Fitting a nanobody to a bacterial PIN domain

How does a binder cover a greasy patch while satisfying the polar groups around it? This site on a bacterial PIN domain-containing protein poses that problem. Its helices and strands offer alanine, valine, leucine and phenylalanine, which favor burial, while its loops carry arginine, glutamate and aspartate, which need water or a polar partner. The structures and binding effects described here are all computed predictions, not measurements.

The target sequence is: MSRHALVLDANILVRAVLGQRVFKLLDAHYRTTAFFAPDDAFADAAKYLPALFARRGLDWAAGANVLARLPALIQCVEESVYGEFEIQARQRIRDVRDWPVLASALALDCPVWTEDQDFFGSGVATWTTSTVTMYLTDTAK

The starting nanobody is: QVQLVESGGALVQPGGSLRLSCAASGFAVSDYSSRWYRQAPGKEREWVAGMGISADRISYEDSVKGRFTISRDDARNTVYLQMNSLKPEDTAVYYCNVIASKSYWGQGTQVTVSS

Residues are numbered sequentially along each chain, not by an antibody scheme, and every replacement is in the binder. In the starting model, the binder's first loop, CDR1, pairs D31 with target R3 in a salt bridge and rests S33 on target L108. In CDR2, I53 lies against target A5 and F36, and R57 against target D109. In CDR3, residues 99 to 102 meet target F36, E78 and V81. Each mutant is built from the running best, initially this design, and compared with it.

1. Does R35H/G52K/S101R/S103M improve or worsen binding to the target? It worsens predicted binding. Binder R35 lies against target F85 and A107 and hydrogen-bonds to the backbone of target L106 and A107, a reach that histidine probably lacks. The other replacements add bulk near target L108, E78 and V81. The mutant has no reliable bound structure, so its new contacts are unknown, and these explanations are inferences.

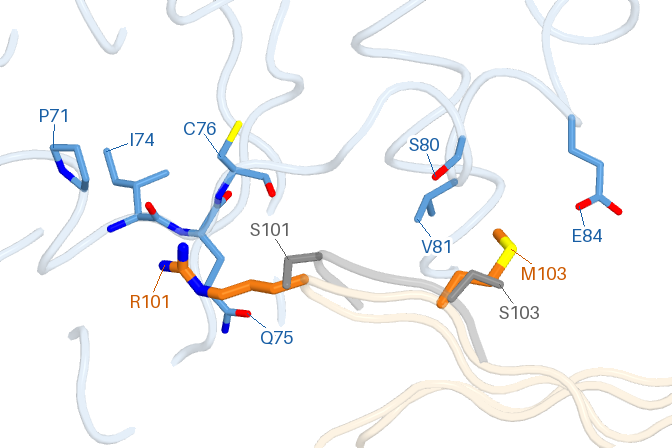
S101R and S103M are overlaid on the earlier pose near target Q75, V81 and E84, with old side chains gray, new ones orange and target residues blue. Only one of the repeated predictions is pictured each time, with dashes for its possible hydrogen bonds; the text follows the consensus of the predictions, so the two can differ.

2. Is R35Y/R57N/I99P/S101T a stronger or weaker binder than the running best? Weaker, by prediction. It removes the binder arginines that meet target A107 and D109, and puts proline where I99 touches target V81. Proline restricts the backbone and could reshape CDR3, but with an uncertain pose and simultaneous changes, no single cause stands out.

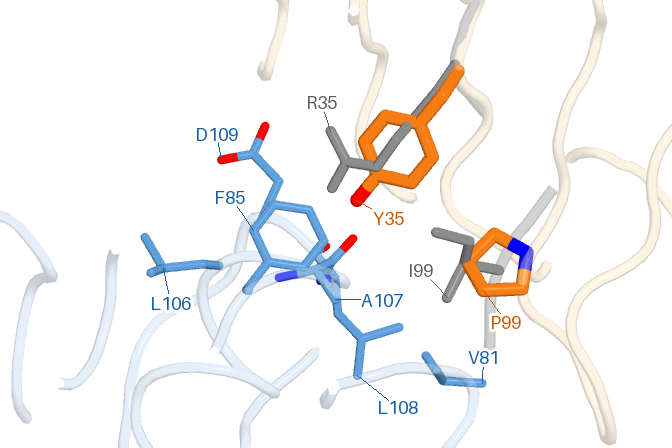
R35Y and I99P are laid onto the earlier pose beside target V81, F85 and A107.

3. Is Y32F/R57V/I99L/S101T bad news for binding? Yes, modelled binding suffers. Binder Y32 has no steady target contact to lose, but valine at 57 removes a positive charge beside target D109. Leucine and threonine also alter the branching next to target V81 and E78, which might spoil the fit, although the new arrangement is unresolved.

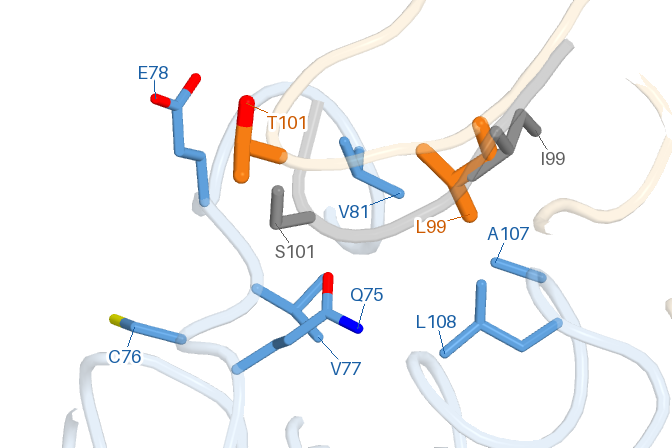
I99L and S101T are superimposed on the earlier pose near target V77, E78 and V81.

4. True or false: with R35I/I53A/S54L/S101T, the binder holds the target less well than the running best. True, it is predicted to bind less well. No dependable pose emerges, but isoleucine cannot make the side-chain hydrogen bonds of binder R35. Alanine at 53 would also cover less of target A5 and F36, plausibly leaving hydrophobic surface exposed.

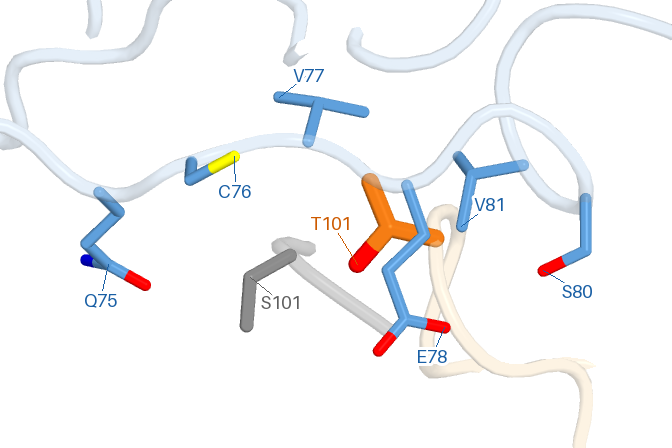
S101T is placed on the earlier pose with target C76, V77 and E78.

5. Could S30R boost the binder's affinity for the target? Yes, it boosts predicted binding and gives a new running best. Neither serine nor arginine at this CDR1 position touches the target steadily, and binder framework residue Y37 loses its hydrogen bond to target E84, so direct contacts do not explain the gain. In this model, binder R35 and R57 form salt bridges with target E84 and D109, respectively.

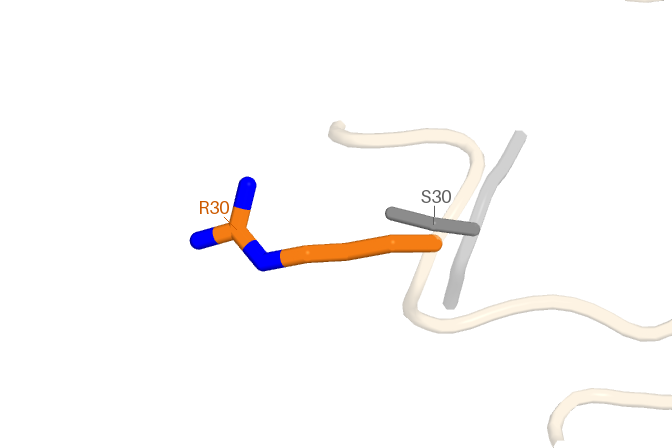
S30R is shown with no target residue close enough to be drawn.

6. Would R30S/D31N/S101T/K102R be a gain or a loss for binding? A large predicted loss. Besides undoing S30R, it neutralizes binder D31, the salt-bridge partner of target R3, and alters both CDR3 residues that meet target E78. Asparagine keeps aspartate's shape without its charge, so lost attraction may contribute, though no trustworthy structure confirms this.

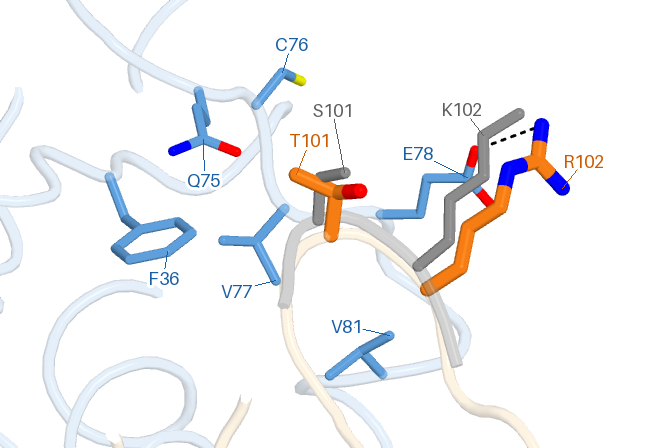
S101T and K102R appear with target F36, E78 and V81.

7. Does R30S/S33A/R57I/A100G improve or worsen binding? It worsens computed binding. In the running best, binder R57 packs against target D109, pairs with its charge and hydrogen-bonds to its backbone. Isoleucine can supply neither polar interaction. The mutant, whose placement is uncertain, also gives up R30, the hydroxyl at 33 and the methyl group that A100 sets on target F36.

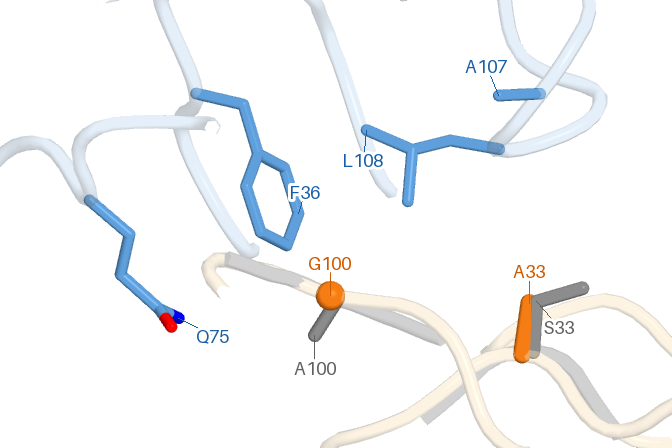
A100G and S33A are shown near target F36, A107 and L108.

8. Is the S54N mutant stronger or weaker than the running best? Weaker, in the prediction. Binder S54, in CDR2, makes a backbone-to-backbone hydrogen bond with target R3. Asparagine keeps those backbone atoms, but its larger side chain may shift the loop in this setting. Where it ends up cannot be established.

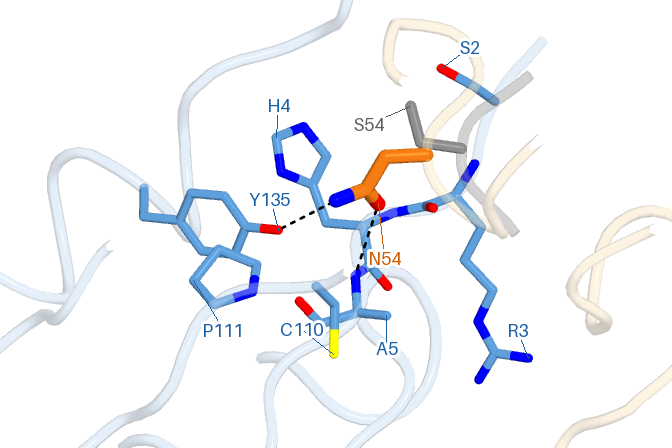
S54N appears beside target S2, R3 and H4.

9. Is A28T/A55S/R57I/A100G bad news for binding? Yes, predicted binding suffers badly. Binder A28 has no steady contact, while the backbone of A55 hydrogen-bonds to target S2. As in mutant 7, the arginine facing target D109 and the methyl facing target F36 disappear together. Losing the charge pair is a plausible cause, but it is not isolated, and the complex is poorly defined.

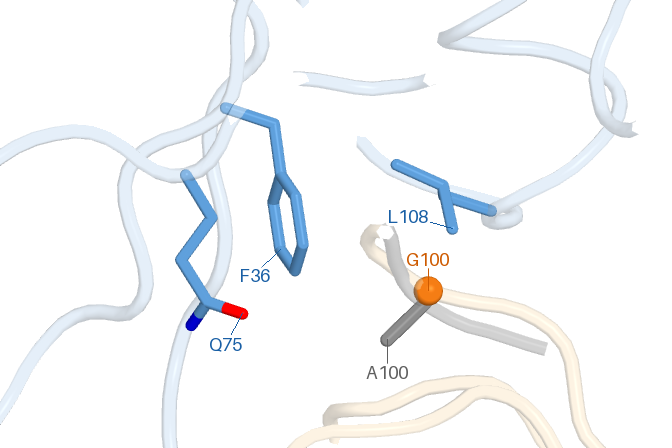
A100G is shown with target F36, Q75 and L108.

10. True or false: R35L/S101N/K102Y binds less well than the running best. True, and the predicted drop is large. Leucine cannot reproduce binder R35's salt bridge to target E84 or its hydrogen bond to the backbone of target A107. Tyrosine at 102 removes another positive charge, beside target E78. With no settled pose, a poorer match to these acidic residues remains an inference.

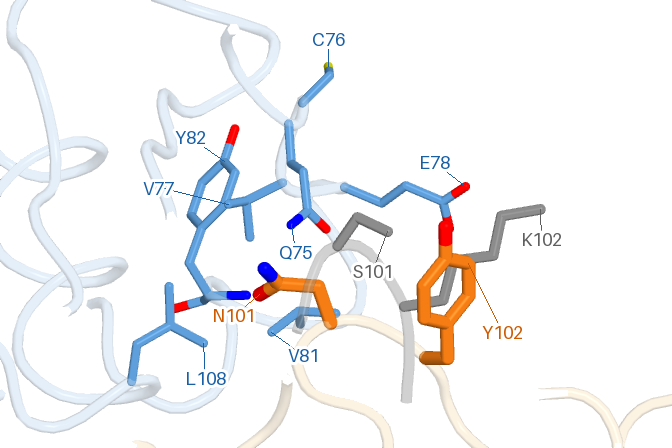
S101N and K102Y are overlaid on the earlier pose near target E78, V81 and Y82.

11. Could D56H raise affinity for the target? No, it is expected to reduce binding. Binder D56, in CDR2, rests against target K141 at the end of the chain. A bulkier, mostly neutral histidine may suit that lysine less well than a carboxylate does, although its own contacts cannot be assigned.

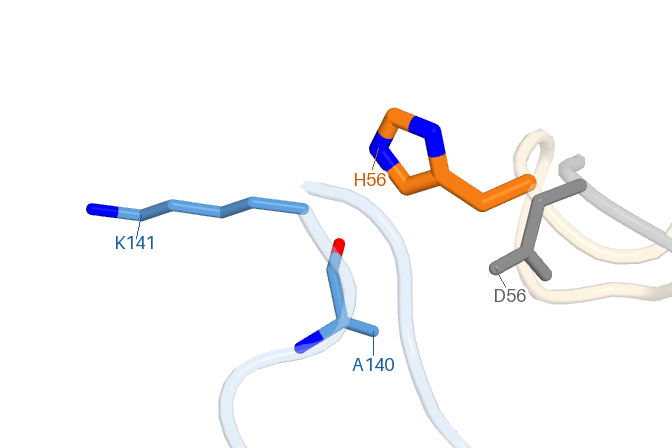
D56H is shown beside target A140 and K141.

12. Would K102F be a gain or a loss for binding? A large loss, as computed. Binder K102 lies along target E78, offering a flexible chain with a positive tip. The mutant has no convincing bound arrangement, perhaps because a rigid, uncharged ring is hard to accommodate with the surrounding residues as they stand.

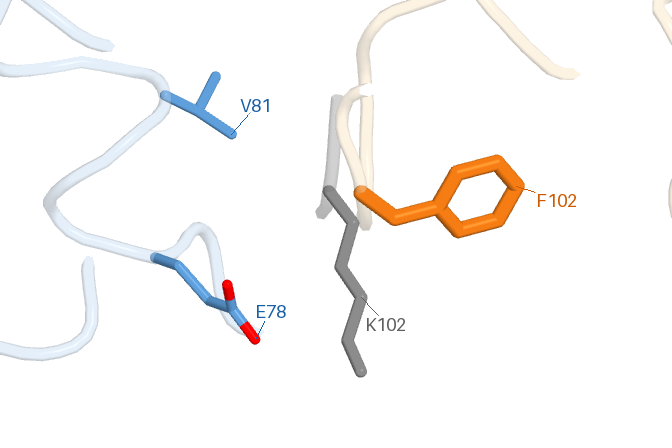
K102F is laid onto the earlier pose next to target E78 and V81.

13. Does A100F/S101L/K102N improve or worsen binding? It greatly worsens predicted binding. Binder A100 already touches target F36, so a phenyl ring there may crowd the interface. That could disturb the neighboring backbone hydrogen bond between binder position 101 and target E78. The pose is too uncertain to tell, and the other replacements may share the blame.

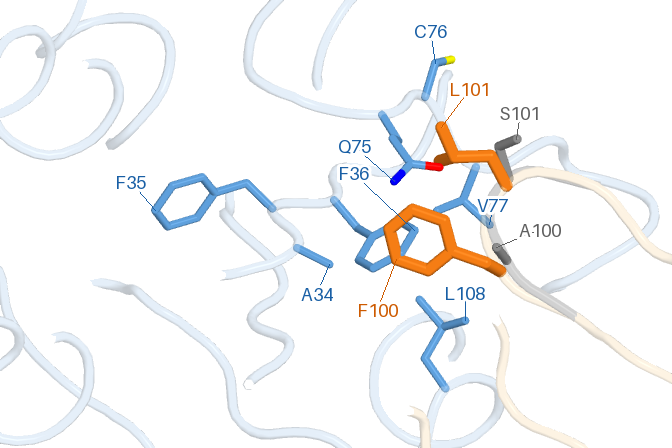
A100F and S101L are superimposed on the earlier pose near target A34, F36 and V77.

14. Is S33M/A100G/K102F stronger or weaker than the running best? Stronger, by prediction, and all three replacements carry forward. Binder M33 packs against target L108, which serine only grazes in the preceding design. G100 merely brushes target F36 and its hydrophobic neighbors, and F102 lies against target E78. Since K102F alone does badly, methionine's longer nonpolar reach, glycine's flexibility or both presumably accommodate or outweigh the ring. Elsewhere, binder D31 gains a hydrogen bond to target Q75, and binder R30 meets target R3 despite their like charges. Hydrogen bonds from binder A55 to target S2 and from binder R57 to the backbone of target D109 are lost.

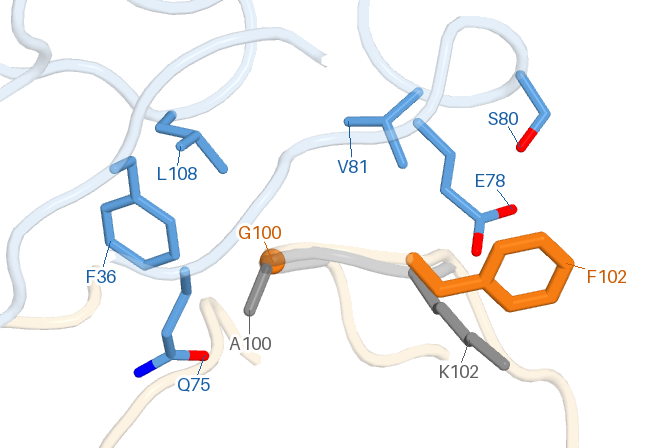
A100G and K102F appear with target F36, E78, V81 and L108.

15. Is S54N bad news for binding in this background? Yes, modelled binding falls sharply. Binder S54 now hydrogen-bonds to target S2 as well as pairing with the backbone of target R3. Disturbing that arrangement could explain the steeper penalty than in mutant 8, though asparagine again cannot be placed with confidence.

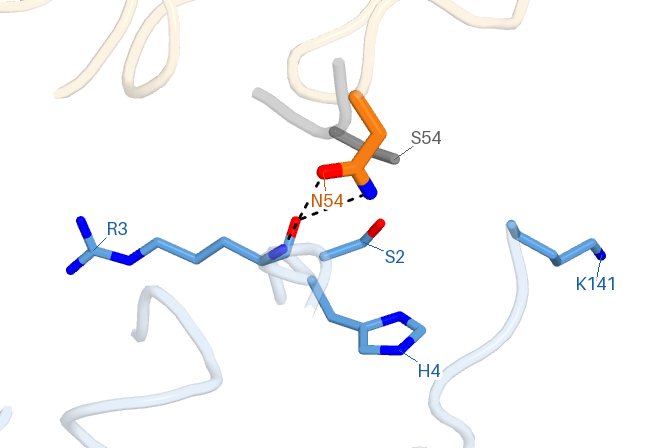
S54N is shown near target S2, R3, H4 and K141.

16. True or false: with S54R/G100M/S103V, the binder falls short of the running best. True, it is predicted to bind far less well. Arginine at 54 would bring positive charge near target R3, and methionine at 100 needs room where glycine already skims target F36, V77, V81 and L108. Valine at 103 adds a branch near target V81. Repulsion and crowding are reasonable guesses in the absence of a reliable structure.

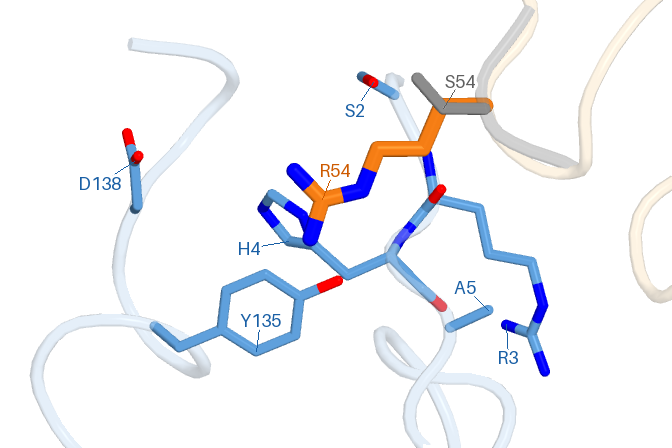
S54R is placed on the earlier pose beside target R3, H4 and D138.

17. Could Y32F/S54N/D56H/I58T boost affinity for the target? Yes, computed binding improves, and this mutant becomes the running best. The contacts do not explain why. Binder N54 loses serine's hydrogen bonds and only grazes target R3, H56 gives up a faint contact with target S2, and positions 32 and 58 have no steady contact before or after. S54N and D56H each hurt when tried alone, so the combination may act through loop shape, with no single replacement earning the credit.

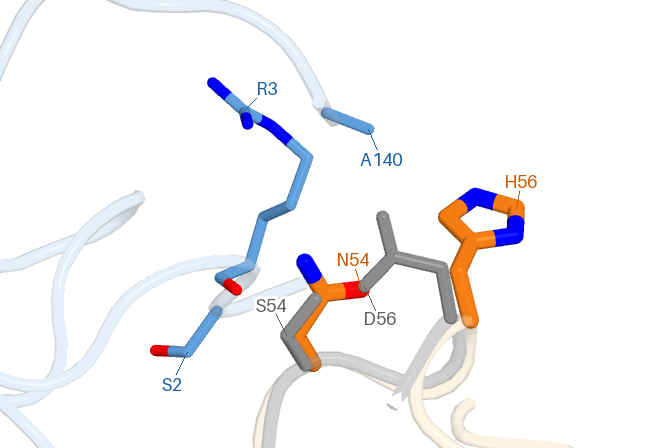
S54N and D56H are shown with target S2, R3 and A140.

18. Would R30S/F32Y/G100A be a gain or a loss for binding? A large predicted loss, although each replacement restores a starting residue. Binder R30 and F32 have no steady target contact, so any effect there is probably indirect. The methyl at 100, which fits against target F36 in earlier designs, may no longer fit alongside M33 and F102. The mutant's pose is unresolved, and these effects cannot be separated.

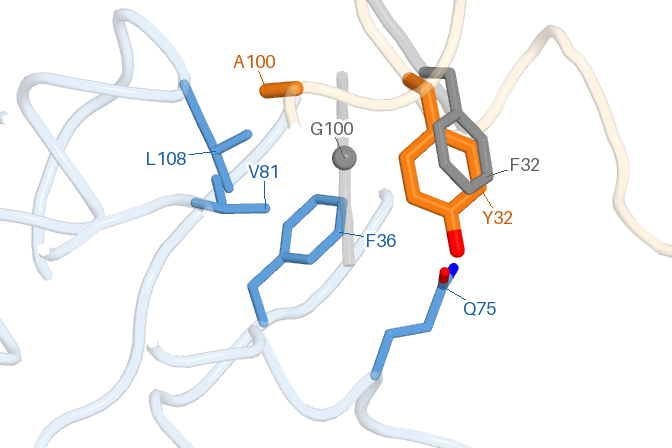
G100A and F32Y are overlaid on the earlier pose near target F36, V81 and L108.

The best design overall is mutant 17, which carries S30R/Y32F/S33M/S54N/D56H/I58T/A100G/K102F. It is predicted to bind far better than the start, and its interface is modelled with confidence.

Its sequence is: QVQLVESGGALVQPGGSLRLSCAASGFAVRDFMSRWYRQAPGKEREWVAGMGINAHRTSYEDSVKGRFTISRDDARNTVYLQMNSLKPEDTAVYYCNVIGSFSYWGQGTQVTVSS

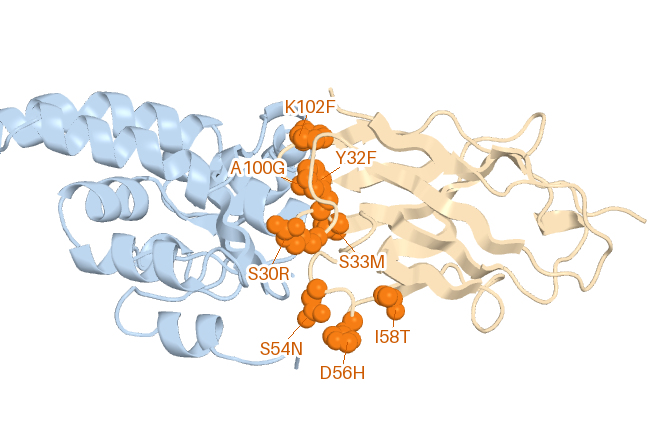
The whole final complex shows the target in pale blue and the binder in pale orange, with side chains that differ from the start as orange spheres.

For this target, the predictions favor nonpolar side chains on the hydrophobic patch, with binder M33 on target L108 and binder I53 on target A5 and F36. Around the patch they favor polar partners: binder D31 hydrogen-bonding to target Q75, binder R57 pairing with target D109, and a small serine at 101 whose backbone bonds to that of target E78. Phenylalanine at 102 also rests on target E78, but is favored only in the company of M33 and G100.

The predictions disfavor mutants that put bulk at binder position 100 or replace R35, R57 or S101, although those changes are only tested in groups, and R35 is not among the final design's main contacts. They also favor keeping R30 and the group F32, N54, H56 and T58, despite little direct contact. Avoid lifting one replacement out of such a combination, since K102F, S54N and D56H each weaken predicted binding when made alone.